A methionine on a helix of the target, a YARHG domain-containing protein from unclassified Clostridium, lies against the framework of a designed nanobody. Around it, acidic, aromatic and aliphatic residues meet the nanobody's three binding loops, CDR1 to CDR3. All structures and binding effects described here are computed rather than measured.

Target sequence: MAENTNTQDDYYIFPDSDSRYYTEDELRMCADEELRLGRNEIYARHGYIFGSADLNSYFQSMNWYHGYLTADQFDDSVLNEYERANLDMIKREEEWRK

Starting nanobody: EVQLQASGGGLVQAGGSLRLSCAASRSIANAIASGWYRQAPGKQRELVASIFFMDIKDYPDSVKGRFAISRDNAENTVYLQMNSLKPEDTAVYYCNTRRSITDQFWGQGTQVTVSS

This is the structural model for those sequences.
Amino acid sequence: MAENTNTQDDYYIFPDSDSRYYTEDELRMCADEELRLGRNEIYARHGYIFGSADLNSYFQSMNWYHGYLTADQFDDSVLNEYERANLDMIKREEEWRK
Amino acid sequence: EVQLQASGGGLVQAGGSLRLSCAASRSIANAIASGWYRQAPGKQRELVASIFFMDIKDYPDSVKGRFAISRDNAENTVYLQMNSLKPEDTAVYYCNTRRSITDQFWGQGTQVTVSS
Repeated sequence: MAENTNTQDDYYIFPDSDSRYYTEDELRMCADEELRLGRNEIYARHGYIFGSADLNSYFQSMNWYHGYLTADQFDDSVLNEYERANLDMIKREEEWRK
Repeated sequence: EVQLQASGGGLVQAGGSLRLSCAASRSIANAIASGWYRQAPGKQRELVASIFFMDIKDYPDSVKGRFAISRDNAENTVYLQMNSLKPEDTAVYYCNTRRSITDQFWGQGTQVTVSS
């Protein structure tokens, strides 16, 4: 039976951001919006609730997303070493493009 | 597995237009992104257009206003309309579709040559 792909769990930009280091070369190949949404996806996977309307709308459309932590409740200690490194790499790439 | 075939390249005078096509061997409706990239001799491959699900489109400044990406899900095809072409647009153009950074497919290149 065919799956409904509009709301399926396979819409991760960075599905392995918690288990491997991304390279500068592969991030350079990403579109600006891919970097922005993918960076925020790392927080979203941990239940972060976004204040921005566009981020909130984007992640609410994902079946895997369940927001339960406001910004003041969120503790960066939930991020592992891969996630922290990948966030830094993505932020550097975004800054390079400015 | 998705197989992509890029076509529509050729030789064109500066100021001219070309339309590239990237036909997919199966549905691309559930891809997170599809895009066009180019590589000139001696340079790194660079993104020139992307289209996300929900038809969010993105372009680098070098082509913004001149290139337009579109998608036809019924034909499983992604298009790149290139207008006001310049000699610096000369490159091999590649299409890409992906469900994520780790699950992506590349087409073979199509040569675009813009003469002055």

Numbering runs sequentially along each chain and follows no antibody convention. Binder Tyr37, Arg45 and Trp106 surround the methionine, target Met29, while binder Arg98 forms a salt bridge with target Glu34. Each candidate is made from and compared with the template, the best design so far.

## Candidate 1

The CDR3 substitution p.Thr102Glu is predicted to be strongly deleterious. Threonine only grazes target Pro15, Asp16 and Arg20. Glutamate gains a salt bridge to target Arg20 and a hydrogen bond to Tyr22, but places its negative charge near Asp16, and binder Ile101 loses its backbone hydrogen bond with target Ile13. These costs probably outweigh the gains.

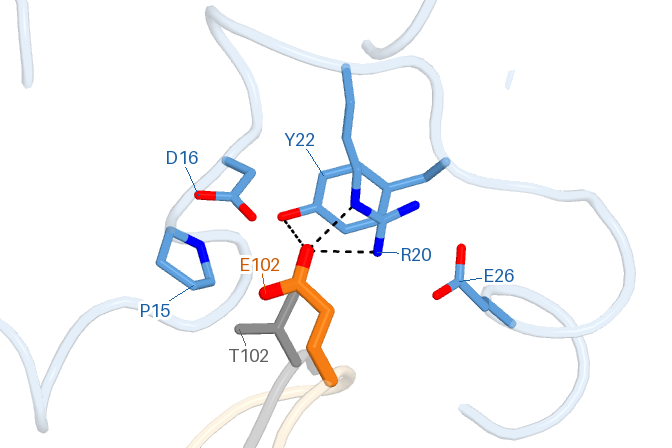
The p.Thr102Glu site, with the old side chain gray, the new one orange, and target Asp16, Arg20 and Tyr22 blue. These views use one predicted model apiece and draw its polar contacts as dashes; some don't hold up in repeat predictions, and the text doesn't count them.

## Candidate 2

With p.Ser100Gln, also in CDR3, predicted binding is much weaker. Serine rests against target Pro15, whereas the glutamine variant cannot be placed reliably. The longer side chain may lack room.

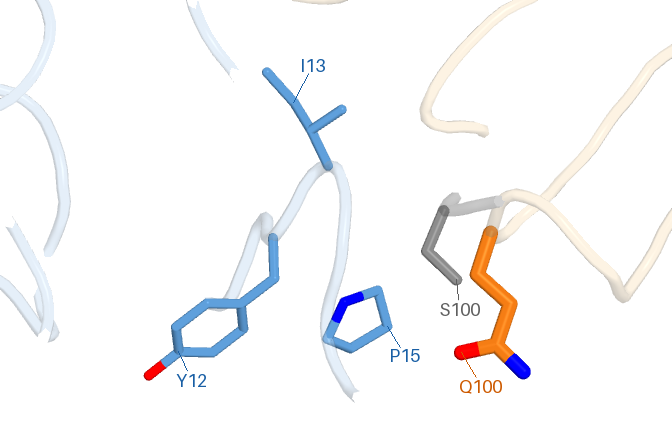
Substitution p.Ser100Gln beside target Tyr12, Ile13 and Pro15.

## Candidate 3

The neighbouring p.Ile101Met makes the nanobody less likely to bind, by the model. Isoleucine sits against target Phe14, Tyr22 and Glu26. Methionine keeps the backbone bond to target Ile13 but trades Tyr22 for Cys30, suggesting that a branched side chain fits this partly aromatic patch better than a flexible one.

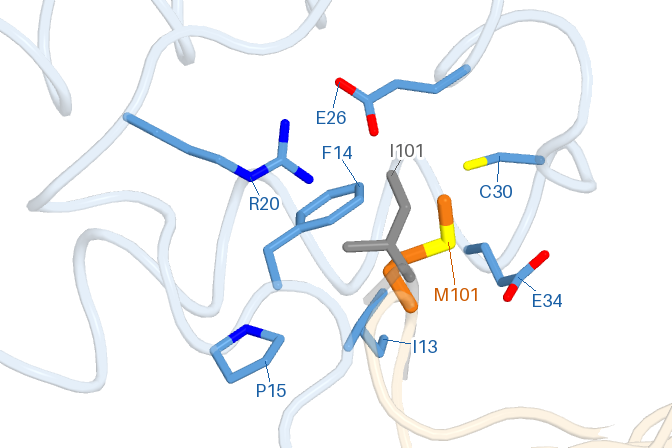
Substitution p.Ile101Met among target Ile13, Phe14, Glu26 and Cys30.

## Candidate 4

Predicted binding is far weaker with p.Ser100Thr. Both side chains touch target Pro15, and the only loss is a distant contact between binder Asn30 and target Thr5. The contacts do not account for so large an effect.

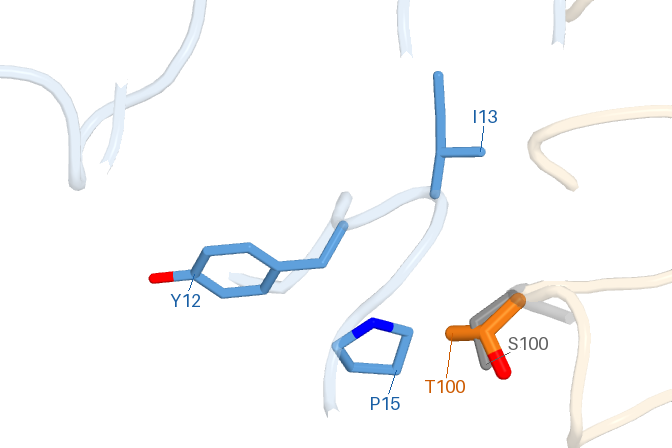
Target Tyr12, Ile13 and Pro15 around p.Ser100Thr.

## Candidate 5

The substitution p.Thr102Ser is predicted to be beneficial. Where threonine merely brushes the surface, serine hydrogen-bonds to target Asp16 and Arg20, perhaps because losing the methyl group frees the hydroxyl to turn. Elsewhere, the backbone of binder Ala29 bonds to target Tyr11, binder Phe53 reaches target Gln8, and binder Asn30 leaves target Thr5. This candidate becomes the template.

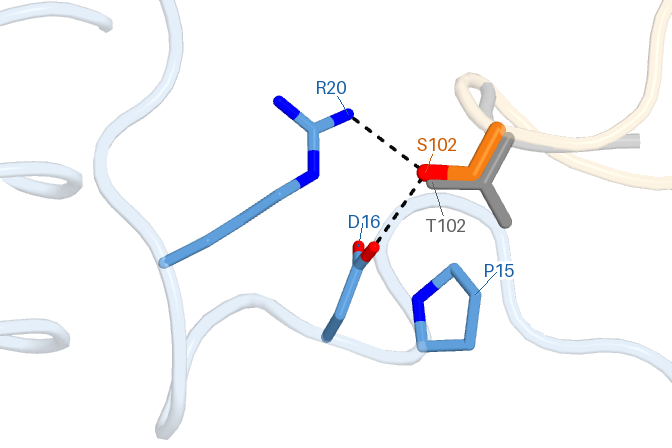
Substitution p.Thr102Ser beside target Pro15, Asp16 and Arg20.

## Candidate 6

On the new template, p.Ser102Lys weakens predicted binding. Lysine leans on target Pro15 and gives up serine's hydrogen bonds to Asp16 and Arg20. Although its charge complements the aspartate, no salt bridge appears.

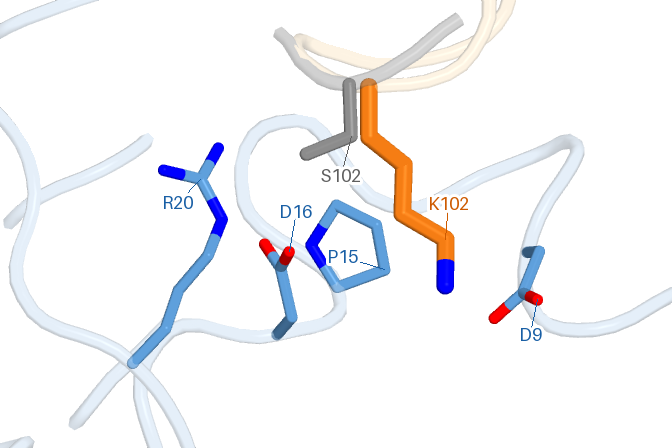
Target Pro15, Asp16 and Arg20 around p.Ser102Lys.

## Candidate 7

A nanobody carrying p.Arg99His in CDR3 is less likely to bind, by the model. Arginine skims target Asp10 and Tyr12, and histidine only Tyr12. Binder Asn30 also loses a backbone bond to target Tyr11, and binder Phe53 leaves target Gln8. Removing a positive charge near an acidic surface may contribute.

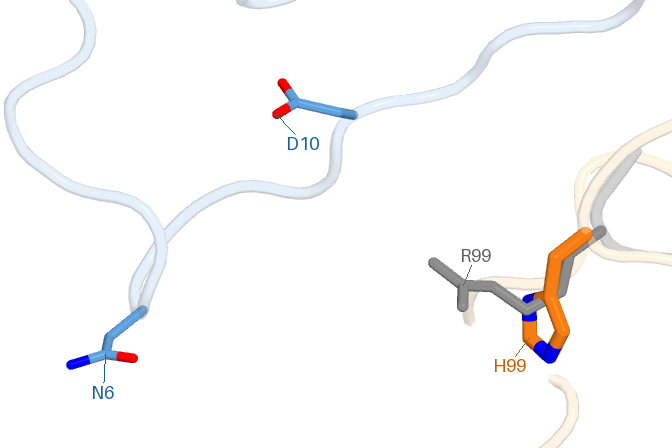
Substitution p.Arg99His near target Asn6 and Asp10.

## Candidate 8

The substitution p.Ser102Tyr is predicted to be highly deleterious. No dependable arrangement emerges to replace serine's bonds to target Asp16 and Arg20. Tyrosine retains a hydroxyl, but on a ring that is probably too bulky here.

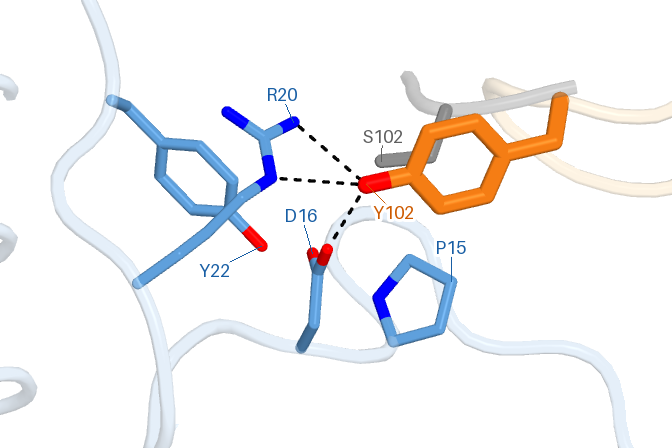
Substitution p.Ser102Tyr among target Asp16, Arg20 and Tyr22.

## Candidate 9

Together, p.Arg26Glu/p.Asn30Asp/p.Ala31Ile/p.Asp58Ser give weaker predicted binding. The first three, in CDR1, leave their own contacts unchanged. In CDR2, serine abandons aspartate's packing against target Ala31 and its hydrogen bonds to the backbone of target Asp32 and Glu33. That loss is a plausible cause, as is making CDR1 more negative against an acidic target, but neither is isolated.

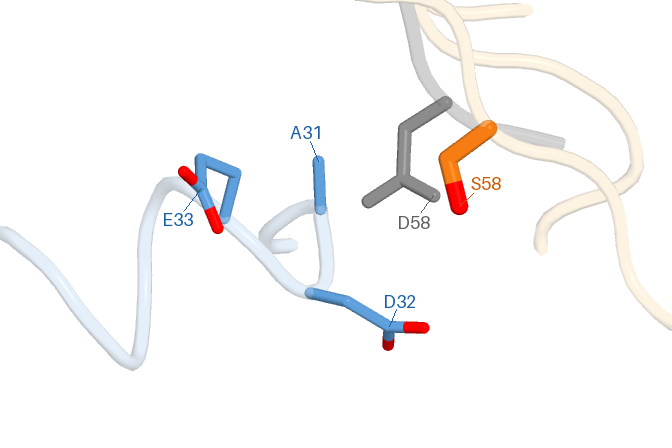
Substitution p.Asp58Ser beside target Ala31, Asp32 and Glu33.

## Candidate 10

Repeated on the Ser102 template, p.Ser100Thr again makes predicted binding much weaker. Contact with target Pro15 persists, but binder Ala29, Arg45 and Phe53 lose their respective contacts with target Tyr11, Met29 and Gln8. Taken with the glutamine result, this suggests a space too tight for even an added methyl group.

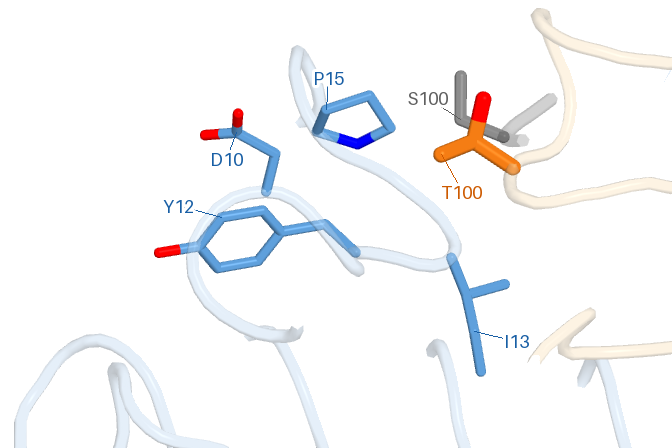
Substitution p.Ser100Thr with target Asp10, Tyr12, Ile13 and Pro15.

## Candidate 11

On this template, p.Ile101Met is predicted to be strongly deleterious. Methionine again exchanges target Tyr22 for Cys30, and now also loses the backbone bond to Ile13. Binder Ser102 releases target Arg20, and CDR1 loses its backbone bonds to target Tyr11. The wider disturbance may explain the larger penalty.

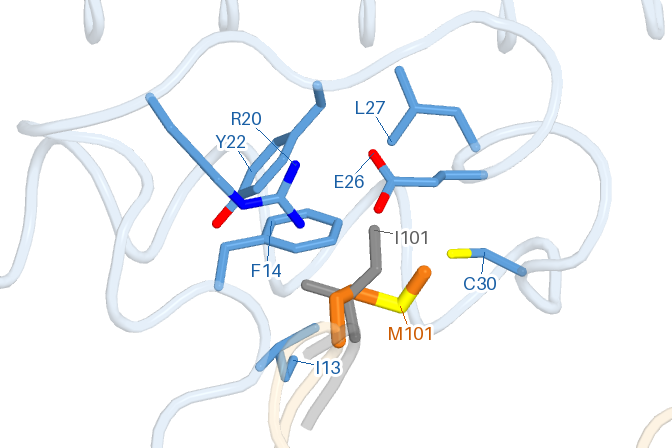
Target Ile13, Phe14, Tyr22 and Cys30 around p.Ile101Met.

## Candidate 12

By the model, p.Ile101Gln leaves the nanobody far less likely to bind. Glutamine keeps the backbone bond to target Ile13 and adds a hydrogen bond to Glu34, but no longer rests against Tyr22 or Glu26. Burying an amide strips away its water, a cost the new bond probably fails to repay.

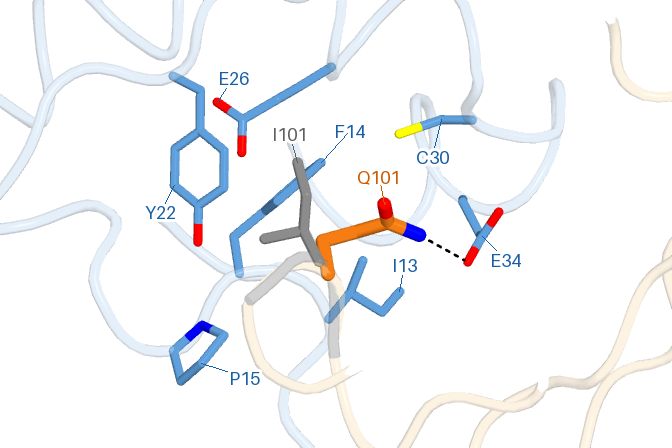
Substitution p.Ile101Gln among target Ile13, Phe14, Tyr22 and Glu34.

## Candidate 13

In CDR1, p.Ala29Ser strengthens predicted binding. Alanine's backbone bond to target Tyr11 disappears, as does that of binder Asn30, and serine finds no lasting partner on the target. The contacts leave this gain unexplained. Ser29 joins Ser102 in the template.

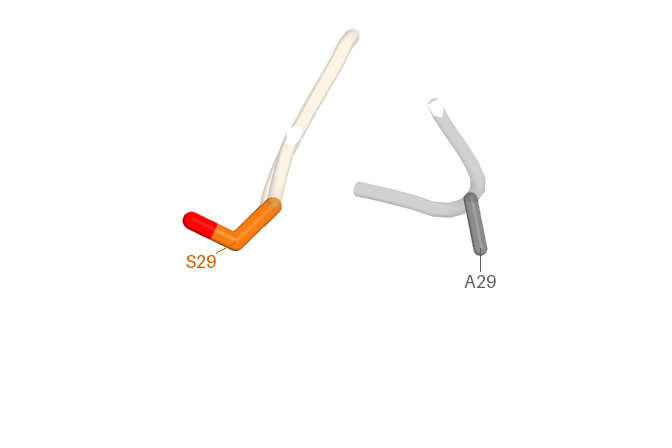
Substitution p.Ala29Ser, with the old binder superimposed on the new pose.

## Candidate 14

The CDR2 substitution p.Phe52Leu is predicted to be neutral. Phenylalanine touches target Ile13, Glu34 and Leu37, whereas leucine touches Glu33 and Glu34; binder Phe53 also leaves target Tyr58. The ring at position 52 appears dispensable, but the template stays unchanged.

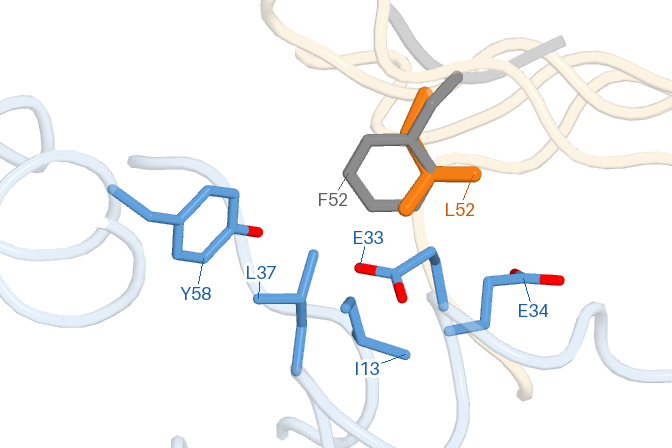
Target Ile13, Glu33, Glu34 and Leu37 around p.Phe52Leu.

## Candidate 15

Predicted binding is far weaker with p.Ser34Met/p.Met54Phe/p.Ile56Thr/p.Arg99Tyr. In CDR2, Phe54 settles against target Tyr58, which methionine only grazes, while Thr56 loses isoleucine's contact with target Glu33. Position 34 in CDR1 stays off the target, and position 99 still skims target Tyr12. Lost packing at 56 may matter, but no single substitution can be blamed.

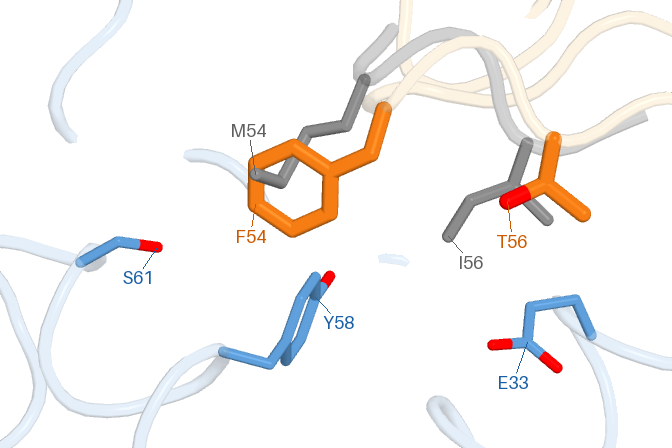
Substitutions p.Met54Phe/p.Ile56Thr with target Glu33, Tyr58 and Ser61.

## Candidate 16

The combination p.Ile32Val/p.Phe52Val/p.Met54Lys/p.Asp58Glu is more likely to bind, by the model. In CDR1, Val32 retains target Tyr11 and Ile13. In CDR2, Val52 exchanges target Ile13 and Leu37 for Glu33 while keeping Glu34, which binder Ala33 now also touches. Lys54 loses methionine's faint contact with target Tyr58. Glu58 preserves the bonds to the backbone of target Asp32 and Glu33 and adds packing against Asp32, despite lying near both negative charges.

Smaller side chains may allow a closer fit, and lysine may complement the acidic surface, but the contributions cannot be separated. All four substitutions enter the template.

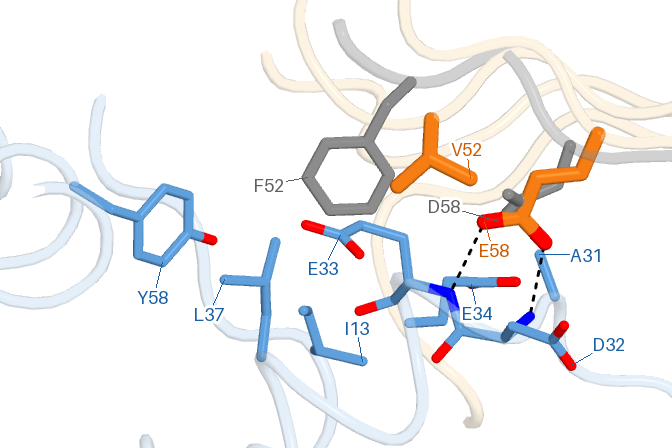
Substitutions p.Phe52Val/p.Asp58Glu with target Ala31, Asp32, Glu33 and Glu34.

## Candidate 17

Predicted binding is essentially unchanged by p.Ser34Leu/p.Lys57Leu/p.Glu58Asn/p.Arg99Phe. Binder positions 34 and 57 remain clear of the target, and 99 still brushes target Tyr12. Asn58 rests against target Ala31 and Glu33, shedding both glutamate's hydrogen bonds and its charge repulsion, effects that may cancel. The template is retained.

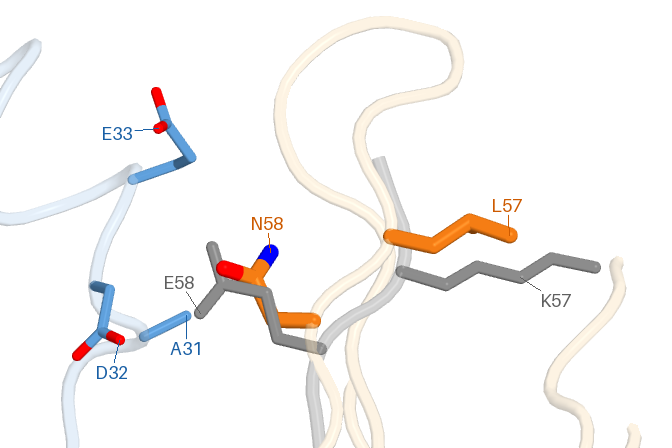
Substitutions p.Lys57Leu/p.Glu58Asn near target Ala31, Asp32 and Glu33.

## What the target asks of a binder

Candidate 16 is the best design overall, with predicted binding far stronger than that of the starting nanobody. It carries p.Ala29Ser/p.Ile32Val/p.Phe52Val/p.Met54Lys/p.Asp58Glu/p.Thr102Ser.

Final nanobody: EVQLQASGGGLVQAGGSLRLSCAASRSISNAVASGWYRQAPGKQRELVASIVFKDIKEYPDSVKGRFAISRDNAENTVYLQMNSLKPEDTAVYYCNTRRSISDQFWGQGTQVTVSS

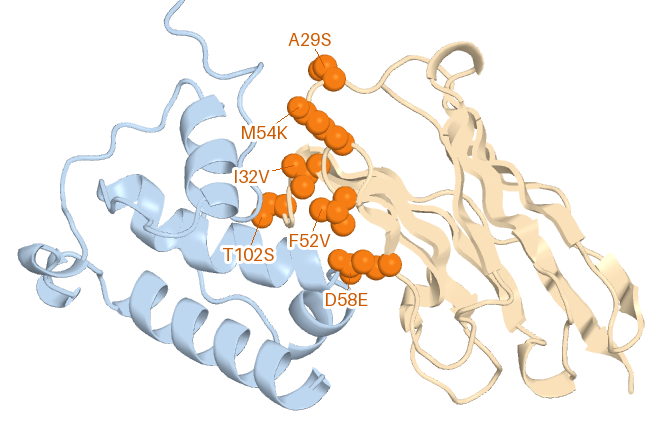
The final complex, with the target pale blue, the binder pale orange and the side chains that differ from the start as orange spheres.

The predictions most clearly favor a precise CDR3 trio: small Ser100 against target Pro15; branched, hydrophobic Ile101 against target Phe14, Tyr22 and Glu26, its backbone paired with Ile13; and Ser102, whose compact polar side chain reaches target Asp16 and Arg20. They also favor serine at binder position 29, for no evident structural reason.

In the models, binder Val32 and Phe53 cover target Tyr11, and an aliphatic residue suffices at binder position 52. Aspartate or glutamate at 58 bonds to the target backbone, although asparagine is tolerated in one combination. The framework cradle around target Met29 and the salt bridge from binder Arg98 to target Glu34 remain in the final interface, but no substitution tests them.

The predictions discourage enlarging binder positions 100 or 102, replacing Ile101 with a flexible or polar side chain, and putting histidine at 99. They favor preserving the fit of CDR3 over adding a salt bridge or hydrogen bond at its expense.